The target is small ribosomal subunit protein uS7 from Staphylococcus aureus.

Target sequence: MPRKGSVPKRDVLPDPIHNSKLVTKLINKIMLDGKRGTAQRILYSAFDLVEQRSGRDALEVFEEAINNIMPVLEVKARRVGGSNYQVPVEVRPERRTTLGLRWLVNYARLRGEKTMEDRLANEILDAANNTGGAVKKREDTHKMAEANKAFAHYRW

Starting minibinder: SFPELIRQGKTITAKIRAMSAYLDNLTDLDPDVLVEFVRSVEKFKMTDDQARLAQDAINRFTERFQAQ

Backbone model:
């Protein structure tokens, strides 16, 4: 008998430098082809660049960046009476973290700098300053939710 | 610009066609186009068919945006 609802979610170990589970989750999101050592080197190099460029503690800047990226609203497709609708929904806390880390990494990768550590550092710095591609994704996600909400009201 | 084309459409049908043309021709979707579409059709009393077509356009936009 499957106990899907009773199986605990896998937790991560804190990272060895900052003792932060959030940092470990970022390393996991950076990781390609199981190359954890490479992902750790990229992450810690990016944090060094964040400190050099901002004069601030990298963990603090990173936490600010993630808070600025995490969405509170998104749309979810729902089927009602044979028709499809786009319904705005509140994002659950664990999904906010998942989306925040995903967007940070994805938009860092789209940057034009030569190395991933440089791309990641600048995306973190931009997000902490409430700008950059990941923050733009959050803003656009909220715009999509608000537009669908407004149309639902008008439809009736 | 596409937000301008949506605004300039005098009928609900013209606005739906402008949105469909946007979706047919562009891959990088701008949420401001959706916002303008919704704001511009809110001014009209839509028939059931027009409301269905507008909802279909909104669904197309939203699904493609979220796939990115």

All structures and outcomes here are computed predictions, and none has been measured.

## Candidate 1

In E42I+Q66W+Q68W, the original E42 rests on target Y154, Q66 touches target V75 and hydrogen-bonds to its backbone, and Q68 grazes target K137. Predicted stability is about unchanged, so the starting design remains the incumbent, the best so far. I42 still meets target Y154, W66 covers target E74, V75 and T141, and W68 reaches target Y107. More contact need not mean a better complex.

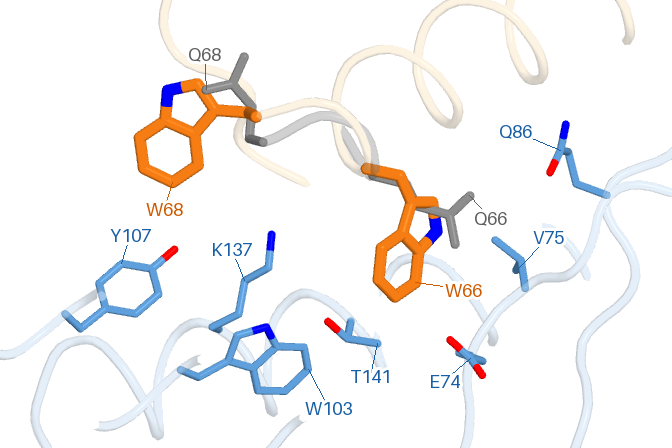
Q66W+Q68W near target E74, V75, Y107, K137 and T141, with old side chains gray, new ones orange and target residues blue. The close-ups each come from a single predicted structure, whose polar contacts are dashed; the description keeps to bonds found in a majority of the models.

## Candidate 2

V35I+Q66N enlarges a valine that brushes target K143 and A147 and shortens the glutamine bonded to target V75. The pair is predicted to destabilize the complex. I35 leans on target K143, but N66 loses the backbone hydrogen bond, probably because its amide falls short.

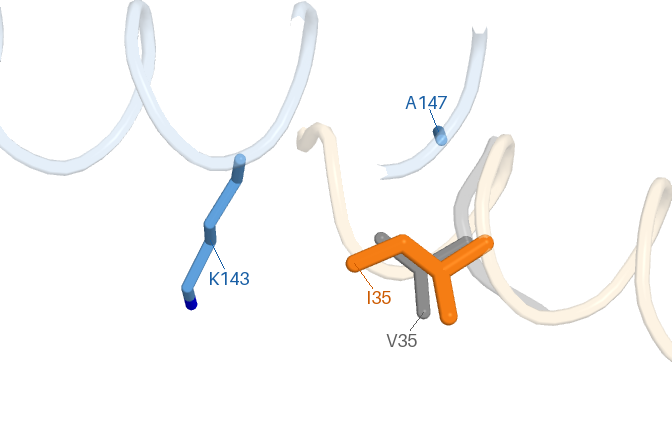
V35I beside target K143 and A147.

## Candidate 3

M46D puts a charge in place of a loop methionine lying against target F151. Predicted stability hardly moves, and the incumbent stays. D46 has no lasting target contact, which suggests that the methionine contributes little.

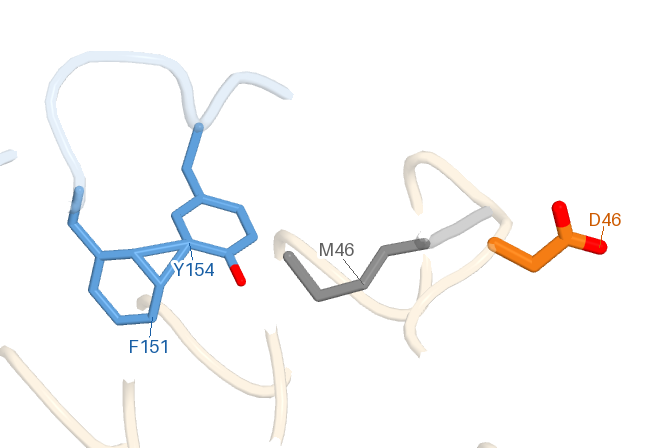
M46D near target F151 and Y154.

## Candidate 4

V38Y+F65Y changes V38, which sits on target A147, A150 and F151, and F65, on target D140 and M144. The prediction is a strongly destabilized complex. The binder shifts, with Y38 against target F151 and W156 and Y65 hydrogen-bonded to the backbone of target D140 and T141. Tyrosine may be too bulky for the valine's place, though neither edit is tested alone.

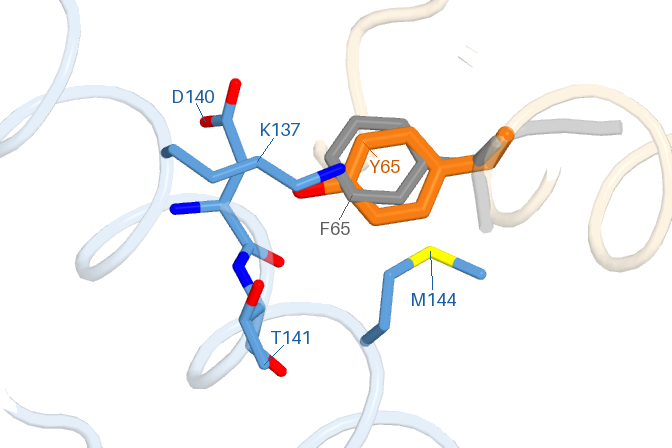
F65Y among target K137, D140, T141 and M144.

## Candidate 5

Before S40H+E42R+M46L, S40 has no steady partner, E42 touches target Y154 and M46 touches target F151. The edits are predicted to stabilize the complex, and all three enter the incumbent. H40 stays off the target and R42 still meets target Y154. L46 contacts both target rings and forms a backbone hydrogen bond to target Y154. A better-seated loop is plausible, but the credit cannot be divided.

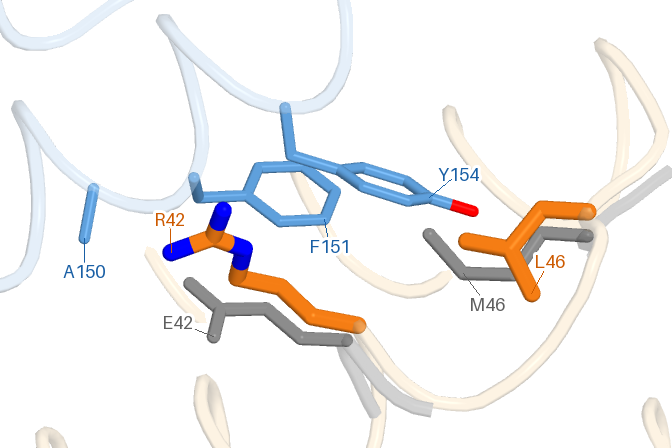
E42R+M46L beside target A150, F151 and Y154.

## Candidate 6

N25G removes a side chain in binder helix 2 that makes no regular target contact. It is predicted to destabilize the complex. G25 has no partner either, so direct contacts do not explain this. Glycine's flexible backbone may weaken the helix.

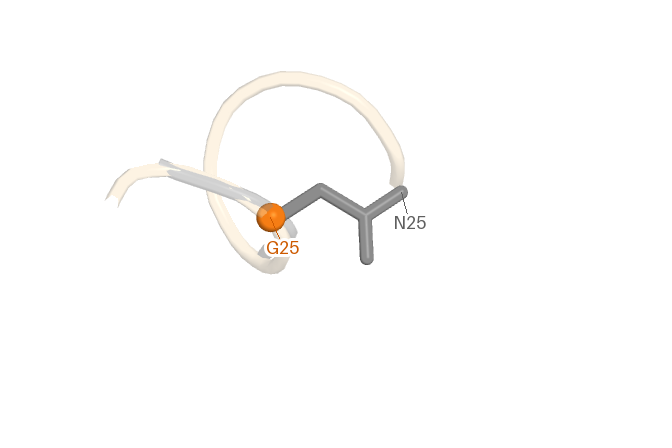
N25G, with no target residue near enough to draw.

## Candidate 7

L46V+Q55I shortens the leucine on target F151 and Y154 and replaces a helix 4 glutamine on target Y85 and F151. Predicted to stabilize the complex, this candidate becomes the incumbent. V46 keeps contact with target Y154, I55 lies on target F151, and binder V38 and V41 regain target A147 and F151, respectively. Isoleucine probably suits the aromatic surface better than a polar amide does.

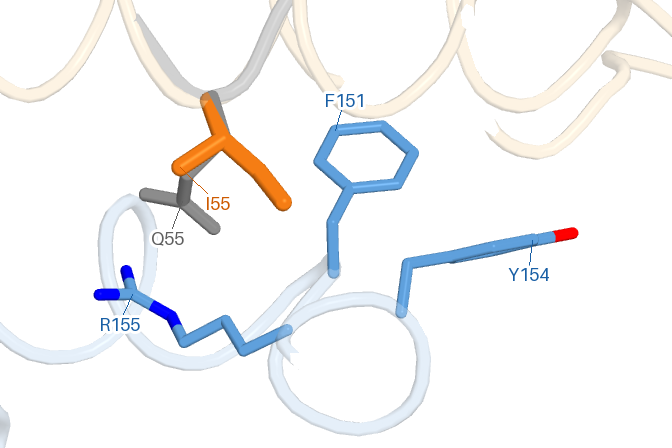
Q55I near target F151, Y154 and R155, with the old binder overlaid on the new pose.

## Candidate 8

V41A+D48E+I55Q alters V41 and I55, both against target F151, and D48, which skims target Y154. A large destabilization is predicted. The binder moves: A41 meets target W156, E48 has no steady partner, and Q55 touches target Y85 and hydrogen-bonds to target W156. Thinning the nonpolar cover of target F151 in two places likely unseats it.

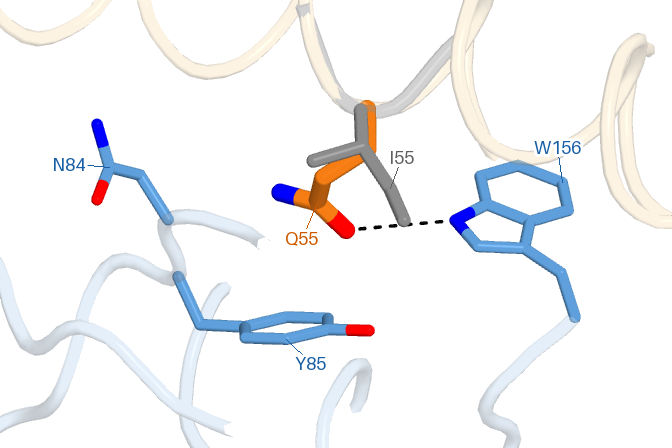
I55Q near target N84, Y85 and W156, with the old binder overlaid on the new pose.

## Candidate 9

R42M+T62Q replaces R42, now on target F151, and T62, which nestles among target V75, Q86, M144 and N148 and hydrogen-bonds to the last. The pair is predicted to destabilize the complex severely. The binder cannot be placed reliably, so its new contacts are unknown. Glutamine may be too long for the threonine's niche.

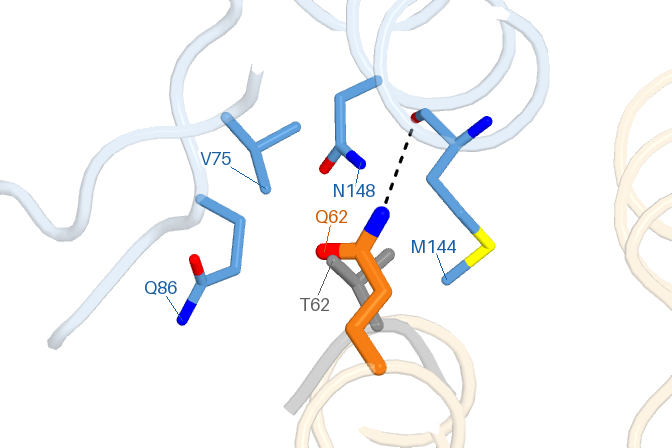
T62Q among target V75, Q86, M144 and N148.

## Candidate 10

Q66L exchanges the glutamine resting on target V75 for a nonpolar residue of similar size. This edit is predicted to stabilize the complex and joins the incumbent. L66 lies against target Q86, and binder D56 gains a hydrogen bond to target Y85. Leucine is cheaper to remove from water and favors helices, either of which could help.

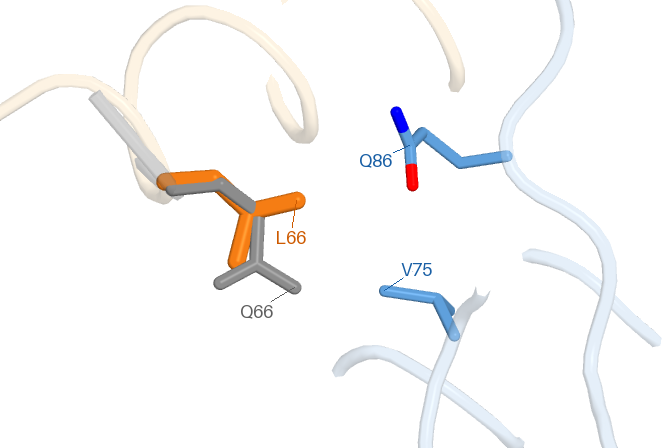
Q66L beside target V75 and Q86.

## Candidate 11

L34N+D56V+E63L changes L34, on target M144 and A147, along with D56, bonded to target Y85, and E63, against target Q86. The complex is predicted to be greatly destabilized, and no dependable arrangement emerges. An amide on a nonpolar patch and the lost hydrogen bond are both possible causes.

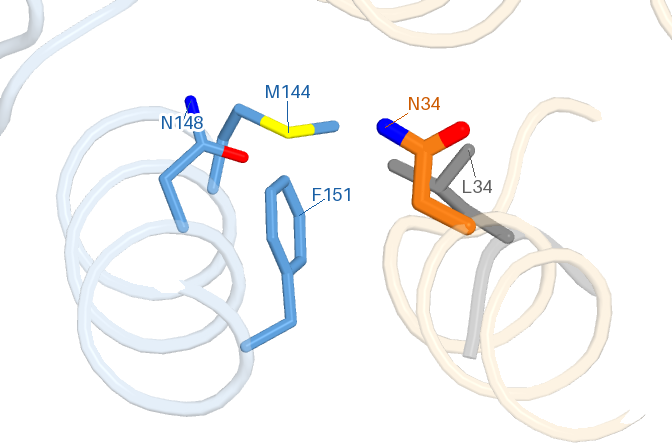
L34N near target M144, N148 and F151, with the old binder overlaid on the new pose.

## Candidate 12

A51L+L66Q enlarges the alanine on target Y154 and gives up the leucine on target Q86. Together they are predicted to destabilize the complex. L51 reaches target F151 and Y154, binder V46 loses target Y154, and Q66 bonds to the backbone of target V75. Undoing candidate 10 may be explanation enough.

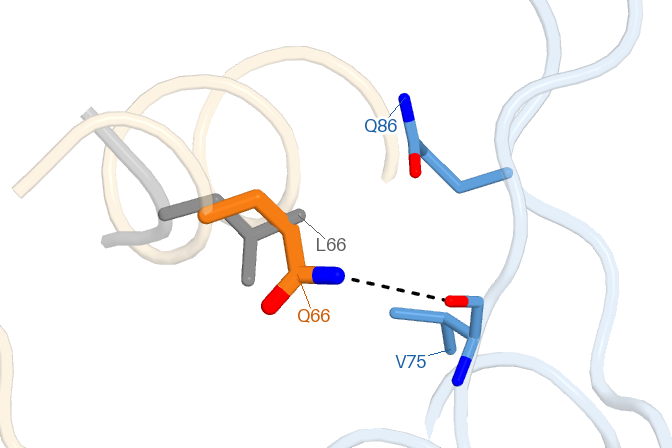
L66Q beside target V75 and Q86.

## Candidate 13

D32Y+T62Y replaces the aspartate salt-bridged to target K143 and the threonine among target Q86, M144 and N148. Severe destabilization is predicted, with no trustworthy placement of the binder. Tyrosine cannot form the salt bridge, and, as in candidate 9, a larger residue may crowd position 62. Neither effect is isolated.

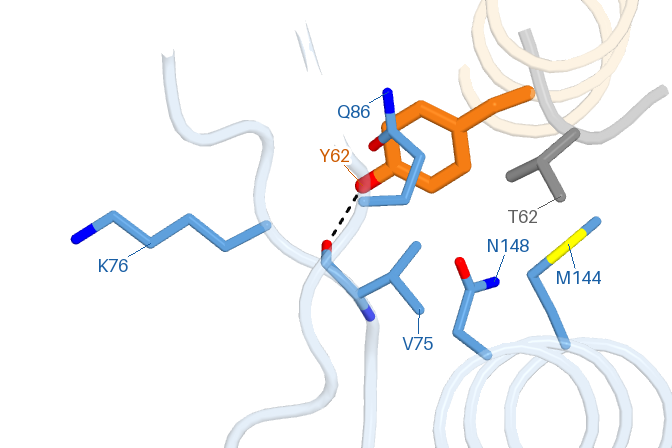
T62Y among target V75, K76, Q86, M144 and N148.

## Candidate 14

I55Q alone replaces the isoleucine now touching target Y85, F151, Y154 and R155. It is predicted to destabilize the complex slightly. Q55 still meets target F151 and hydrogen-bonds to target N148 and the backbone of target A152, perhaps offsetting some lost packing. The large loss in candidate 8 therefore probably involves its other edits.

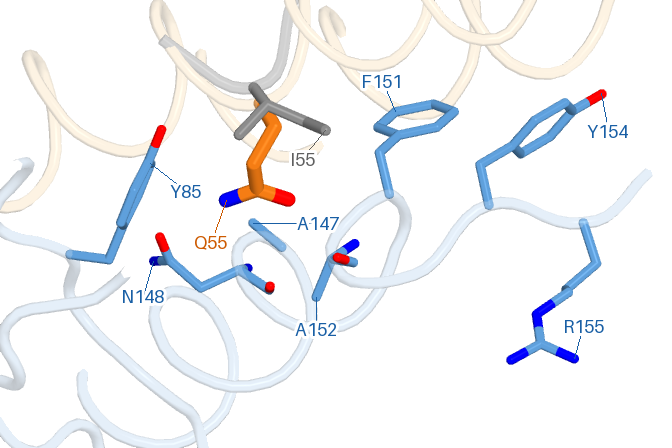
I55Q among target Y85, N148, F151, A152, Y154 and R155.

## Candidate 15

V46I adds a carbon to the loop residue on target Y154. The complex is predicted to be about as stable as before, so valine stays. I46 spans target F151, Y154 and W156 and makes a backbone hydrogen bond to the last. The contacts do not explain the lack of gain.

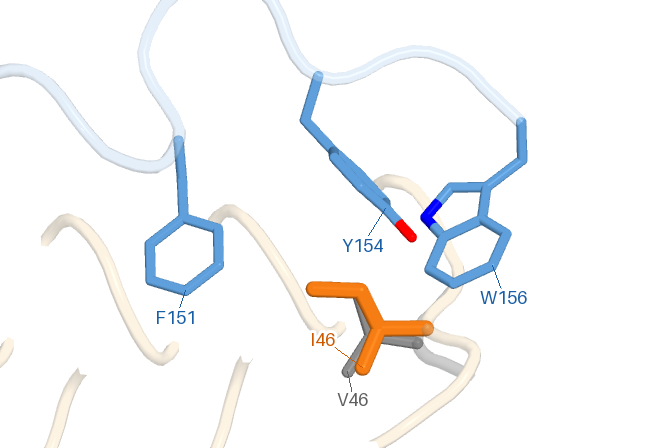
V46I beside target F151, Y154 and W156.

## Candidate 16

V35D+I55E puts acids in place of V35, on target K143, and I55, on target Y85, F151, Y154 and R155. This is predicted to destabilize the complex sharply, leaving the binder's position uncertain. Burying carboxylates likely costs more than the nearby positive charges repay.

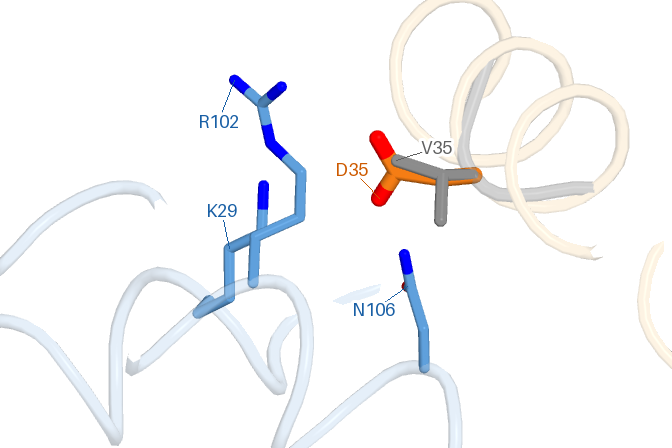
V35D with target K29, R102 and N106, the old binder overlaid on the new pose.

## Candidate 17

A51I+L66Q again changes the alanine on target Y154 and the leucine on target Q86. A destabilized complex is predicted. I51 touches target F151 and Y154, Q66 bonds to the backbone of target V75, and binder D56 loses target Y85. As in candidate 12, the missing leucine obscures any effect of position 51.

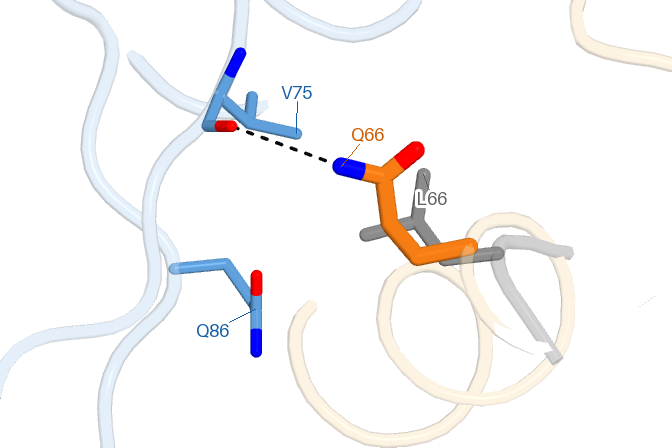
L66Q near target V75 and Q86.

## Candidate 18

F65H swaps the ring on target M144 for a smaller, more polar one. The edit is predicted to be roughly neutral and is not kept. H65 also rests on target M144, so either ring seems to serve.

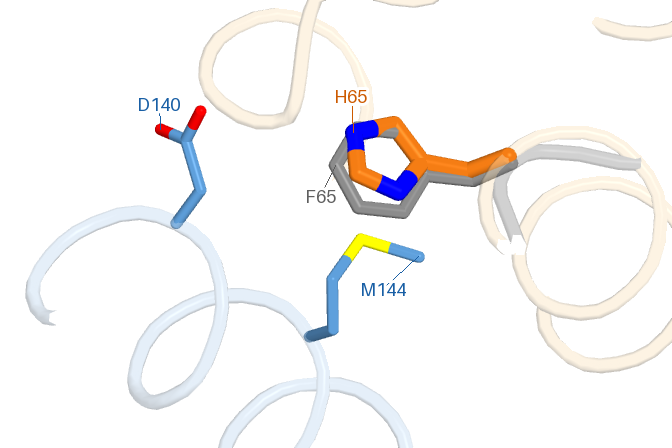
F65H beside target D140 and M144.

## Candidate 19

A51F+N59V+F65Y changes A51, on target Y154, N59, bonded to the backbone of target N84 and Q86, and F65, on target M144. The set is predicted to destabilize the complex greatly. F51 meets target F151 and W156, Y65 stays on target M144, and V59 touches target Y85 without the hydrogen bonds. Those lost bonds may matter, as may bulk at position 51 or the tyrosine shared with candidate 4.

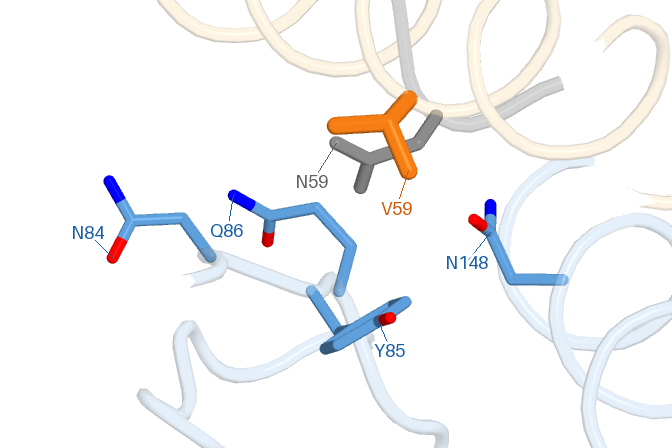
N59V among target N84, Y85, Q86 and N148.

## What the target wants

The best design is candidate 10: SFPELIRQGKTITAKIRAMSAYLDNLTDLDPDVLVEFVRHVRKFKVTDDQARLAIDAINRFTERFLAQ

It carries S40H+E42R+M46V+Q55I+Q66L and is predicted to form a far more stable complex than the starting design.

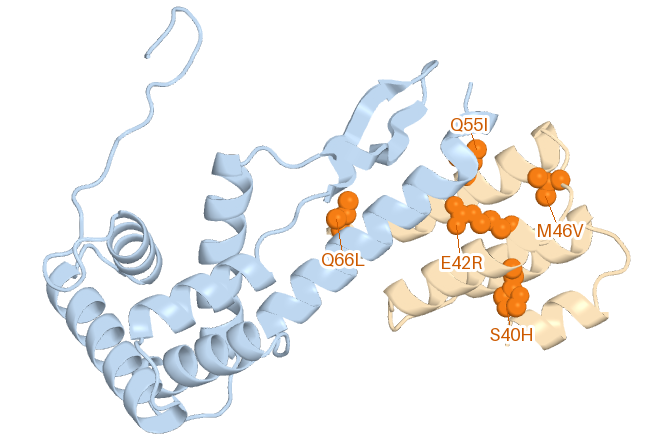
The final complex, with the target pale blue, the binder pale orange and side chains that differ from the start as orange spheres.

The predictions favor nonpolar faces on binder helices 3 and 4, laid along target M144, A147, F151 and Y154. Binder P31, L34, F61 and F65 cover target M144, while the compact aliphatic V38, V41, I55 and I58 surround target F151. Single edits support leucine over glutamine at binder position 66 and, slightly, isoleucine over glutamine at 55.

The favored designs also keep specific polar pairs: binder D32 with target K143, binder N59 with the target strand at N84 and Q86, and the small binder T62 with target N148. The best adds binder D56 with target Y85. These residues are only ever changed alongside others, so their individual worth is uncertain.

Binder position 46 tolerates varied side chains, and 65 accepts histidine. The predictions disfavor glycine at 25, and combinations that put bulk at 38 or 62, an amide at 34, or acids at 35 and 55. Extra contacts alone do not reliably improve predicted stability.